User: I'd like to understand the surface that this nanobody covers on its target, cytidine deaminase from the PVC group of bacteria: the start of the chain, one face of the first helix, and a later stretch of strand, loop and strand. These are the two chains.
Target, cytidine deaminase: MSLERWIELAWEVREHAYAPYSQFRVGAVLVGSQGQCFQGCNVENLSFGLTNCAERVALGSAVAAGVREICQVVVVADTEIPISPCGACRQVLAEFGNPEVWLVNRHRSEVFRLEDLLPRAREGILDRRGD
Starting nanobody: QVQLQESGGGLVQPGGSLRLSCAASGSTFGISSMGWYRQDPGKGRELVALIMKNGLEVYAGSVKGRFTISRDNAKNTVYLEMSSLKPEDTAVYYCNAEVKTGEDEYEDFWGQGTQVTVSS

Computed backbone of the complex, before any changes:
């Protein structure tokens, strides 16, 4: 599946972002193991800690559709440098695989494995293999 | 029907530089992106850098700031300028061209690969 199409979908959904306080709009696309695409955009709250990031909105749609493995994540924002998911999004996404994460602005993209952005995310004191 | 000719690999010391080039020939009108992947033995190919038809440059985070991709459209050729090379950059580097064959249909073409070795 082409990165070009995923980026298009991410920019498209970004236009629906609800960000009246910061004016910072983010679009995301998550791709499942069978090529399923899920779009999300941020839903900002005046209490910024209650904001739902684009990646987590897209993840909610993926899980609701029965998808449990995410292979690709595309994040777009109109910034001078490509920006990465916040720490909360990295942690949440780590529950669903080790996807490639494409950080995209209008001019360039960077790609990382999620593990490189948050190493050892699933290794903790409760790691008893009780998944 | 797309043929890729790679050149520029070799042996270099850490901190050194290399320039890879890849020329595309054949049915090149549908090329949507060109770039470079690399592969260690027994592992899959990983993206290093690519440049899309619209000019968007994509880099793996591990090479950001050290590698630069560029394109000469008149020659259907892409270049990878590699600087500040590290031993972990040692791999076979494969040129890739993605060709759009339909609405959401794409086909990948690969070069033969060129060895880059960074050793002290």
């Amino acid at each position: 599946m082409s990165l070009e199409r995923w980026i298009e979908l991410a920019w498209e959904v970004r236009e629906h972002a609800y960000a009246p306080y910061s004016q910072f709009r983010v679009g995301a696309v998550l791709v499942g193991s069978q090529g399923q695409c899920f779009q999300g955009c941020n839903v900002e709250n005046l209490s910024f800690g209650l904001t739902n990031c684009a990646e987590r909105v897209a993840l909610g749609s993926a899980v609701a559709a029965g998808v449990r493995e995410i292979c690709q994540v595309v994040v777009v924002a109109d910034t001078e440098i490509p920006i990465s998911p916040c720490g909360a999004c990295r942690q949440v996404l780590a529950e669903f695989g080790n996807p490639e994460v494409w950080l995209v602005n209008r001019h360039r993209s960077e790609v990382f494995r999620l593990e490189d952005l948050l190493p050892r995310a699933r290794e903790g004191i409760l790691d008893r293999r009780g998944d | 029907q797309v043929q890729l000719q790679e050149s520029g690999g070799g042996l270099v010391q850490p901190g050194g530089s290399l320039r890879l080039s890849c020329a595309a020939s054949g049915s090149t009108f549908g090329i949507s992106s060109m770039g470079w992947y690399r592969q260690d033995p027994g592992k899959g190919r990983e993206l290093v850098a690519l440049i899309m038809k619209n000019g968007l440059e994509v880099y793996a985070g591990s090479v950001k700031g050290r590698f630069t991709i560029s394109r000469d459209n008149a020659k259907n050729t892409v270049y990878l300028e590699m600087s500040s090379l590290k031993p972990e950059d040692t791999a076979v580097y494969y040129c890739n061209a993605e060709v759009k064959t339909g609405e959401d249909e794409y086909e990948d073409f690969w070069g033969q690969g060129t060895q880059v070795t960074v050793s002290s």
What holds them together before anything is changed?

Reply: Two regions of the nanobody do most of the work. CDR2 runs along the target's later stretch, where the backbones of E57 and Y59 hydrogen-bond with the target's S109, and Y59 also reaches V111. CDR3 sits over the beginning of the target, near S2 and E4. Framework residues add to the edge: L47 rests against the target's W102, and K64 forms a salt bridge with its E110. Numbering simply counts along each chain. The structures are computed, and so are the outcomes: they come from predicted interface scores, not from measured affinities.

User: Take Y106F first, in CDR3. The substitution removes only the hydroxyl from the ring. What happens?

Reply: It is predicted to weaken binding by a large margin, so the parent sequence stays as it is. In the parent, Y106 lies against the target's S2 and hydrogen-bonds to its E4. Phenylalanine cannot make that hydrogen bond, which probably explains part of the loss. The model does not settle on a reliable placement for F106, so its new contacts can't be read.

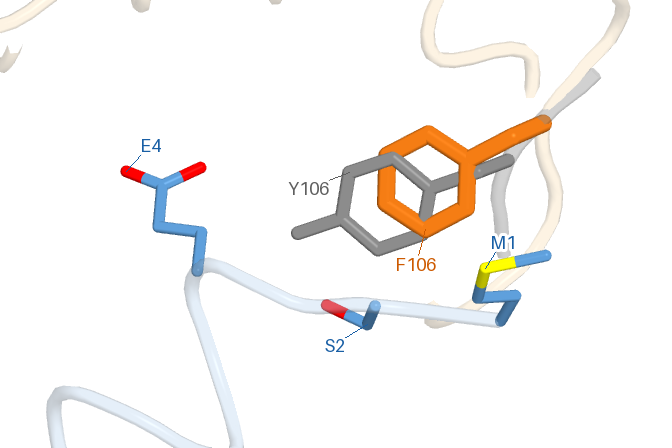
Close-up of Y106F near the target's M1, S2 and E4, with the old side chain in gray, the new one in orange and the target's residues in blue. These views use one predicted model apiece and draw its polar contacts as dashes; a bond that most other predictions lack is treated as absent in the text.

User: The next step is Y59L, in CDR2. It swaps a large aromatic side chain for a smaller aliphatic one.

Reply: The substitution is predicted to be neutral, and the parent sequence is kept. Y59 meets the target through its backbone, which hydrogen-bonds with S109 and V111, and L59 keeps both bonds. Nearby, the binder's V58 also gains contact with the target's V111. The likely reason for the small effect is that a side-chain swap leaves the backbone's bonding groups in place.

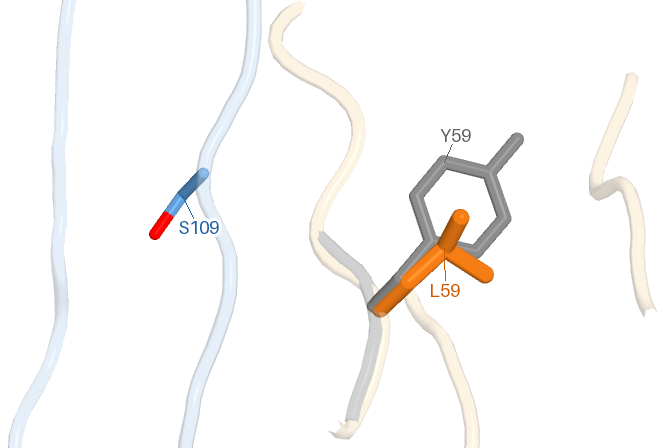
Close-up of Y59L beside the target's S109.

User: E57 is two residues earlier in CDR2. What does E57T do, with its short, uncharged side chain?

Reply: Predicted affinity is far lower, and E57 stays. In the parent, this residue's listed contact is a backbone hydrogen bond with the target's S109, not one made by the carboxylate. The variant has no dependable modelled position, so the contacts don't explain why threonine does so badly.

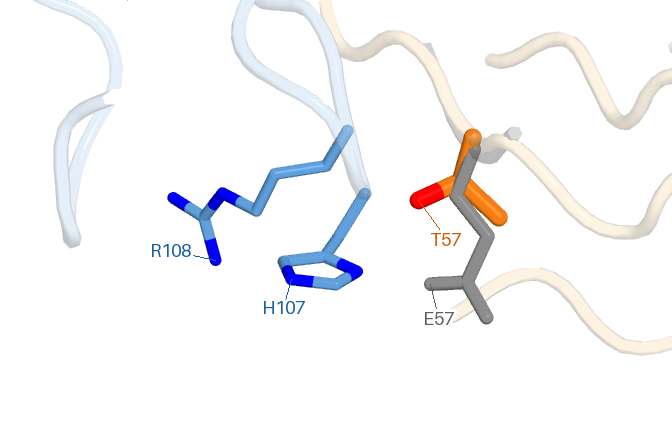
Close-up of E57T, laid onto the earlier design's pose, near the target's H107 and R108.

User: Now M52F, also in CDR2: a flexible side chain becomes a flat, rigid ring.

Reply: M52F scores far below the parent sequence and is not carried forward. M52 lies against the target's E4, on the first helix. Phenylalanine is also hydrophobic, so greasiness alone isn't what is missing. The ring's bulk and stiffness may suit this spot poorly, though the model gives no trustworthy view of F52 to confirm it.

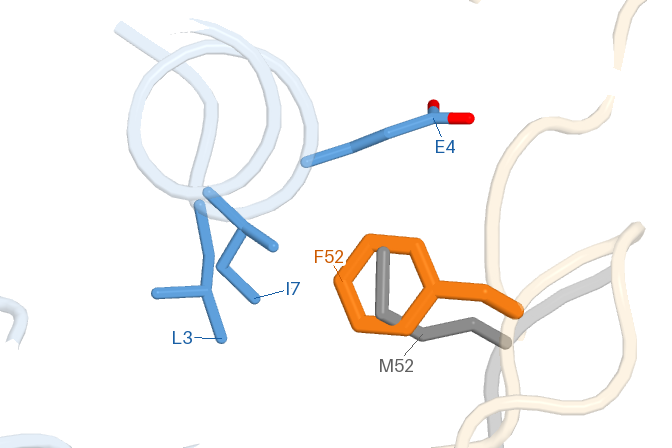
Close-up of M52F near the target's L3, E4 and I7.

User: What about L56Y, at the part of CDR2 that faces the target's loop?

Reply: It is predicted to bind more weakly, so leucine remains. L56 touches the target's H107 and R108. Tyrosine brings an aromatic ring and a hydroxyl, but its placement is too uncertain to show what either one does. Its greater size may be hard to fit here; the contacts can't settle that.

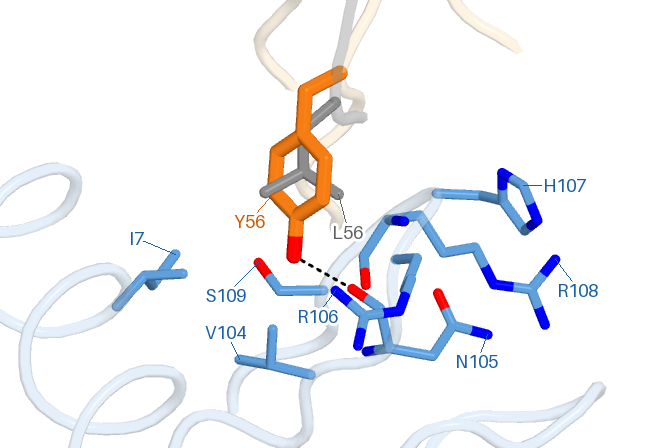
Close-up of L56Y among the target's I7, V104, N105, R106, H107, R108 and S109.

User: Back to CDR3 for E98A, which cuts an acidic side chain down to a methyl group.

Reply: E98A is predicted to be deleterious, and the parent sequence does not change. E98 hydrogen-bonds to the target's S2, and alanine's side chain has nothing to replace that bond with. Losing it is the probable cause, although the variant's own pose is not reliable.

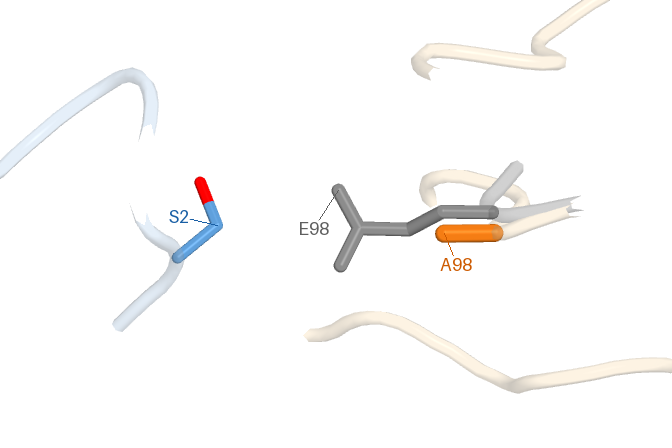
Close-up of E98A beside the target's S2.

User: And E98Q at the same position? It keeps nearly the same size and can still hydrogen-bond, but the charge is gone.

Reply: This one also scores below the parent sequence, and E98 stays. Glutamine could in principle still bond to the target's S2, but no contact is modelled with confidence. Since both the small and the similar-sized neutral replacements lose, the negative charge itself may matter here.

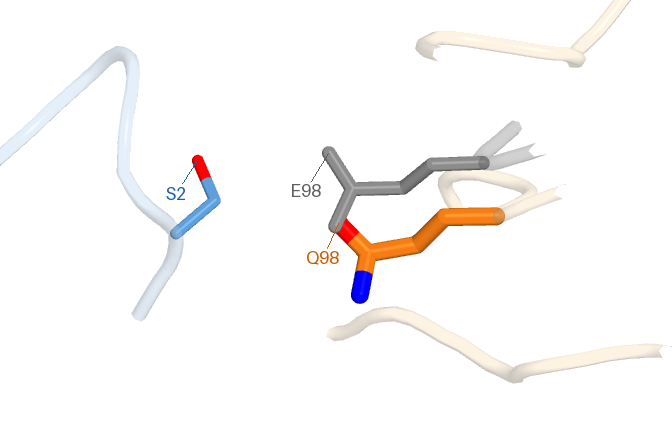
Close-up of E98Q beside the target's S2.

User: Returning to E57, how does E57H fare?

Reply: Predicted affinity drops sharply, and the substitution is dropped. Again, the parent's contact is the backbone hydrogen bond with the target's S109, and again the variant lacks a firm modelled pose. Histidine and threonine are quite different in size and shape, so no simple rule about the side chain emerges from the contacts.

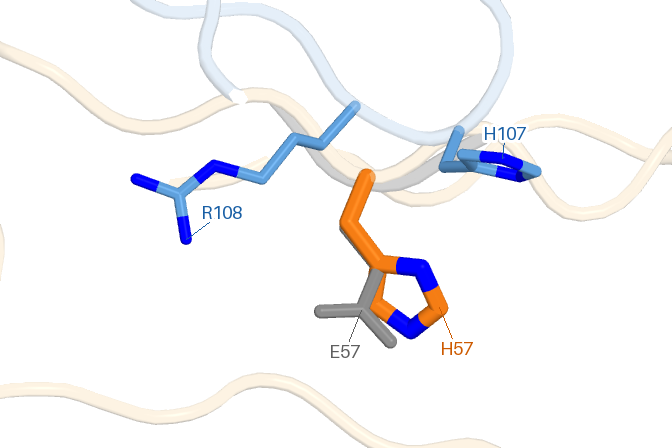
Close-up of E57H, laid onto the earlier design's pose, near the target's H107 and R108.

User: The step after that is V58S, between E57 and Y59. It trades a hydrophobic side chain for a small polar one.

Reply: V58S is predicted to strengthen binding, and it joins the parent sequence. V58 rests against the target's W102 and S109. S58 gives up the tryptophan but stays against S109 and adds a hydrogen bond to it. A small polar side chain facing a serine is a sensible match, and that bond probably outweighs the lost hydrophobic contact.

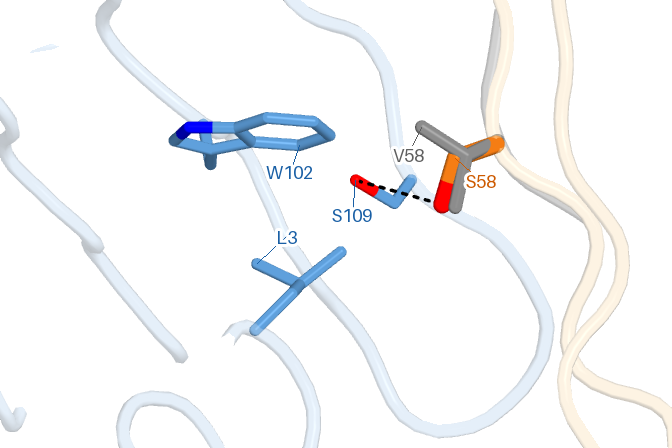
Close-up of V58S near the target's L3, W102 and S109.

User: With S58 in place, what does K100R do in CDR3? Both side chains are positively charged.

Reply: It is predicted to be beneficial, so R100 is carried forward as well. K100 has no lasting contact with the target, whereas R100 forms salt bridges with E4 and E8 on the first helix. It also sits close to the target's R5, a like charge that should count against it, but the binder's E103 now forms a salt bridge with that R5. The likely gain is better-paired charges across this helix.

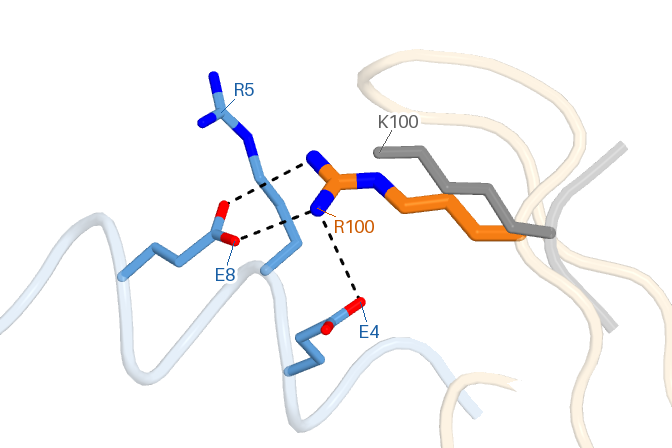
Close-up of K100R near the target's E4, R5 and E8.

User: Next is L50Y, at the start of CDR2.

Reply: L50Y is predicted to bind much more weakly, and L50 is retained. The leucine rests against the target's L3, one hydrophobic side chain on another; Y50 keeps no stable contact there. The binder's S32 picks up a hydrogen bond to the target's E4, while Y106 loses its own bond to that residue. The lost hydrophobic contact is the simplest explanation.

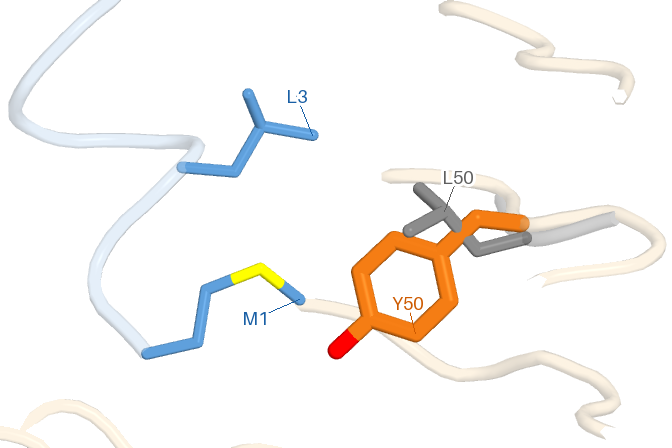
Close-up of L50Y near the target's M1 and L3.

User: Position 56 comes up again with L56Q, which puts a flexible polar side chain there.

Reply: Predicted affinity is far lower, and L56 stays in the parent sequence. This is surprising from the contacts alone. The leucine now touches only the target's R108, while Q56 touches both H107 and R108 and its side chain hydrogen-bonds to the backbone of N105. The listed contacts grow, yet the score falls, and nothing in them says why.

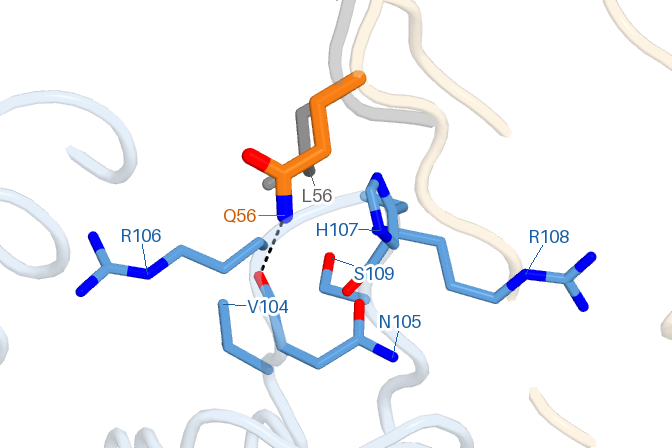
Close-up of L56Q among the target's V104, N105, R106, H107, R108 and S109.

User: Then L56H, with a ring that is polar and can hydrogen-bond?

Reply: L56H scores far above the parent sequence and becomes part of it. The side chain of H56 hydrogen-bonds to S109, to both its side chain and its backbone, and lies against the target's I7, H107 and R108. E57 also gains a backbone hydrogen bond with H107, while S58 keeps its bond to S109 but loses some close contact. Histidine probably succeeds by combining a flat surface with polar groups that reach S109.

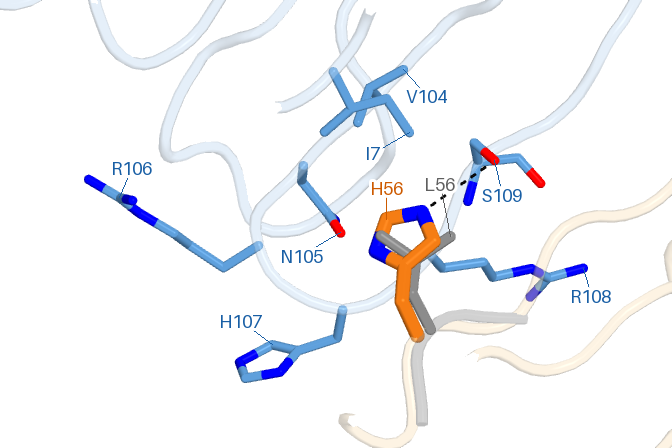
Close-up of L56H among the target's I7, V104, N105, R106, H107, R108 and S109.

User: With H56 beside it, how does E57Y do?

Reply: It is predicted to weaken binding, so E57 is kept. Y57 holds both backbone hydrogen bonds, with the target's H107 and S109, and its ring adds contact with R108. Elsewhere, though, the binder's D104 loses M1, Y106 loses its hydrogen bond to E4 and its contact with R5, and K64 ends up near R108, where like charges meet. The new ring contact seems not to repay those changes.

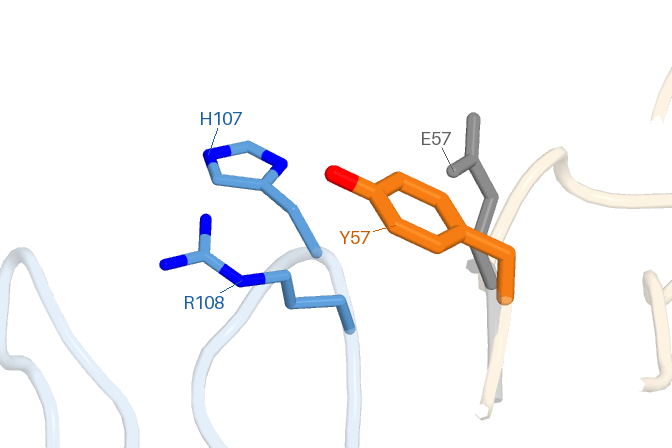
Close-up of E57Y near the target's H107 and R108.

User: And E57W, with a still larger ring system?

Reply: E57W is predicted to be strongly deleterious, and the parent sequence is unchanged. The pattern resembles tyrosine's: the backbone bonds survive and the ring meets the target's R108, but D104 no longer touches M1, Y106 loses its bond to E4, and K64 again lies near R108. A bulky aromatic side chain appears to cost more here than it brings.

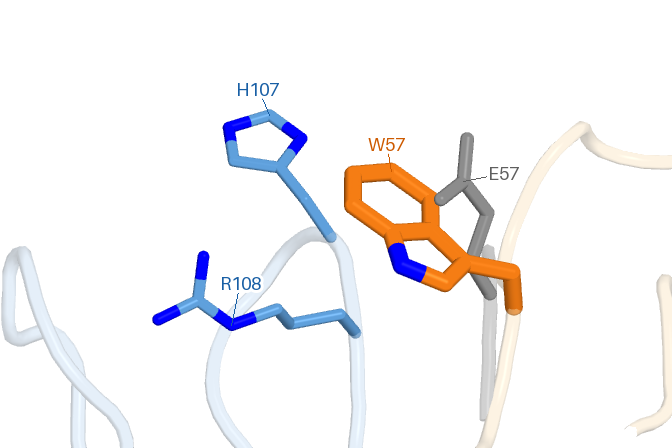
Close-up of E57W near the target's H107 and R108.

User: What if the histidine at 56 is replaced, as H56F? The ring remains, without the nitrogens.

Reply: H56F scores below the parent sequence, so H56 stays. F56 spreads over more of the target, touching I7, V104, H107, R108 and S109, but it makes neither of histidine's hydrogen bonds to S109. The backbone bond between E57 and H107 also goes. Broader contact apparently doesn't make up for the lost polar bonds.

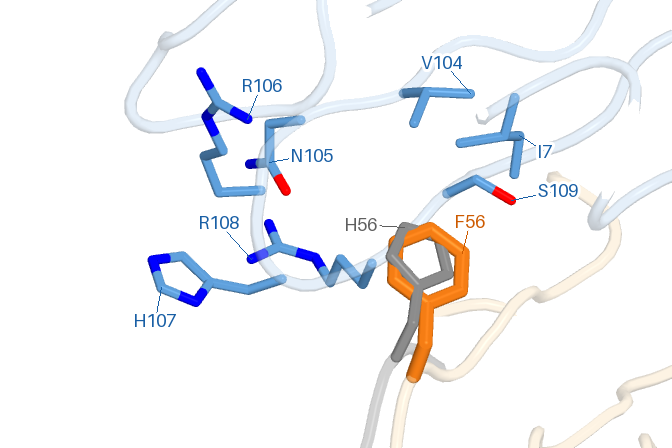
Close-up of H56F among the target's I7, V104, N105, R106, H107, R108 and S109.

User: Position 57 once more, with E57L: neutral, hydrophobic and not aromatic.

Reply: The substitution makes no real difference to predicted affinity, and the parent sequence is kept. L57 retains the backbone hydrogen bonds with the target's H107 and S109. In this sequence, then, the glutamate's charge seems dispensable.

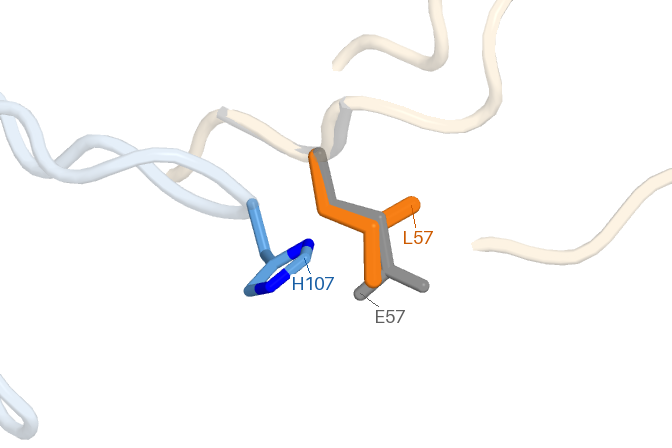
Close-up of E57L beside the target's H107.

User: And M52Y, another aromatic ring at position 52, this time with a hydroxyl?

Reply: It is predicted to bind far more weakly, and M52 remains. Methionine lies against the target's L3 and E4, but Y52 has only slight contact with either. H56 gains hydrogen bonds to the backbones of H107 and R108 but loses I7, and R100 loses its salt bridge with E4. As with phenylalanine, a rigid ring looks like a poor substitute for flexible methionine.

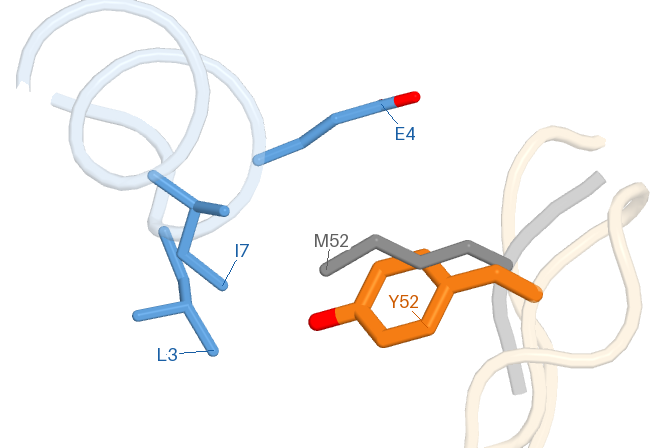
Close-up of M52Y near the target's L3, E4 and I7.

User: So which sequence comes out best, and what does this target want from a binder?

Reply: The best is the parent sequence carrying V58S/K100R/L56H, predicted to bind far more tightly than the starting nanobody.
Best design: QVQLQESGGGLVQPGGSLRLSCAASGSTFGISSMGWYRQDPGKGRELVALIMKNGHESYAGSVKGRFTISRDNAKNTVYLEMSSLKPEDTAVYYCNAEVRTGEDEYEDFWGQGTQVTVSS

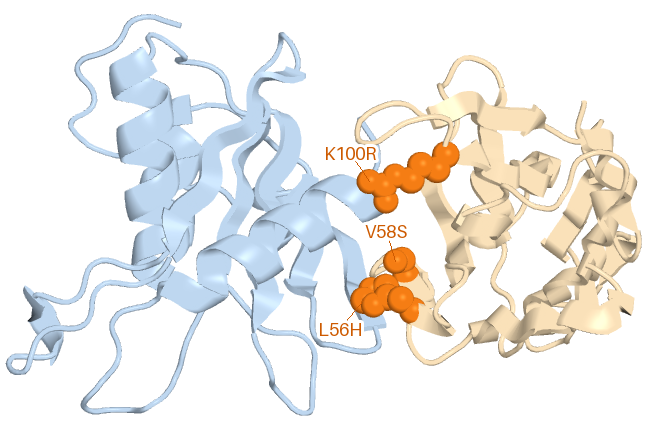
The whole final complex, with the target in pale blue, the binder in pale orange and the side chains that differ from the start as orange spheres.

Along the target's later stretch, the predictions favor a CDR2 backbone that pairs with H107, S109 and V111, with small or polar side chains reaching S109. Serine suits position 58. Histidine suits position 56, where leucine, glutamine, tyrosine and phenylalanine all score lower, so neither polarity nor an aromatic ring is enough by itself.

Position 57 is less clear. Leucine matches glutamate, tyrosine and tryptophan do worse, and threonine and histidine fail badly, though those two were tried before the other changes were in place. Position 59 tolerates leucine, at least in the starting sequence.

Against the first helix, the predictions favor hydrophobic leucine at position 50, near L3, and flexible methionine at 52, where both aromatic rings tried score far lower. Arginine at 100 suits the acidic E4 and E8, while the binder's E103 and D104 answer R5.

At the very start of the target, they favor keeping E98's acidic side chain near S2 and Y106's hydroxyl near E4. What they advise against is trading such specific polar contacts for bulk: several substitutions here touch more of the target and still score worse. Whether any of these sequences really binds remains unknown.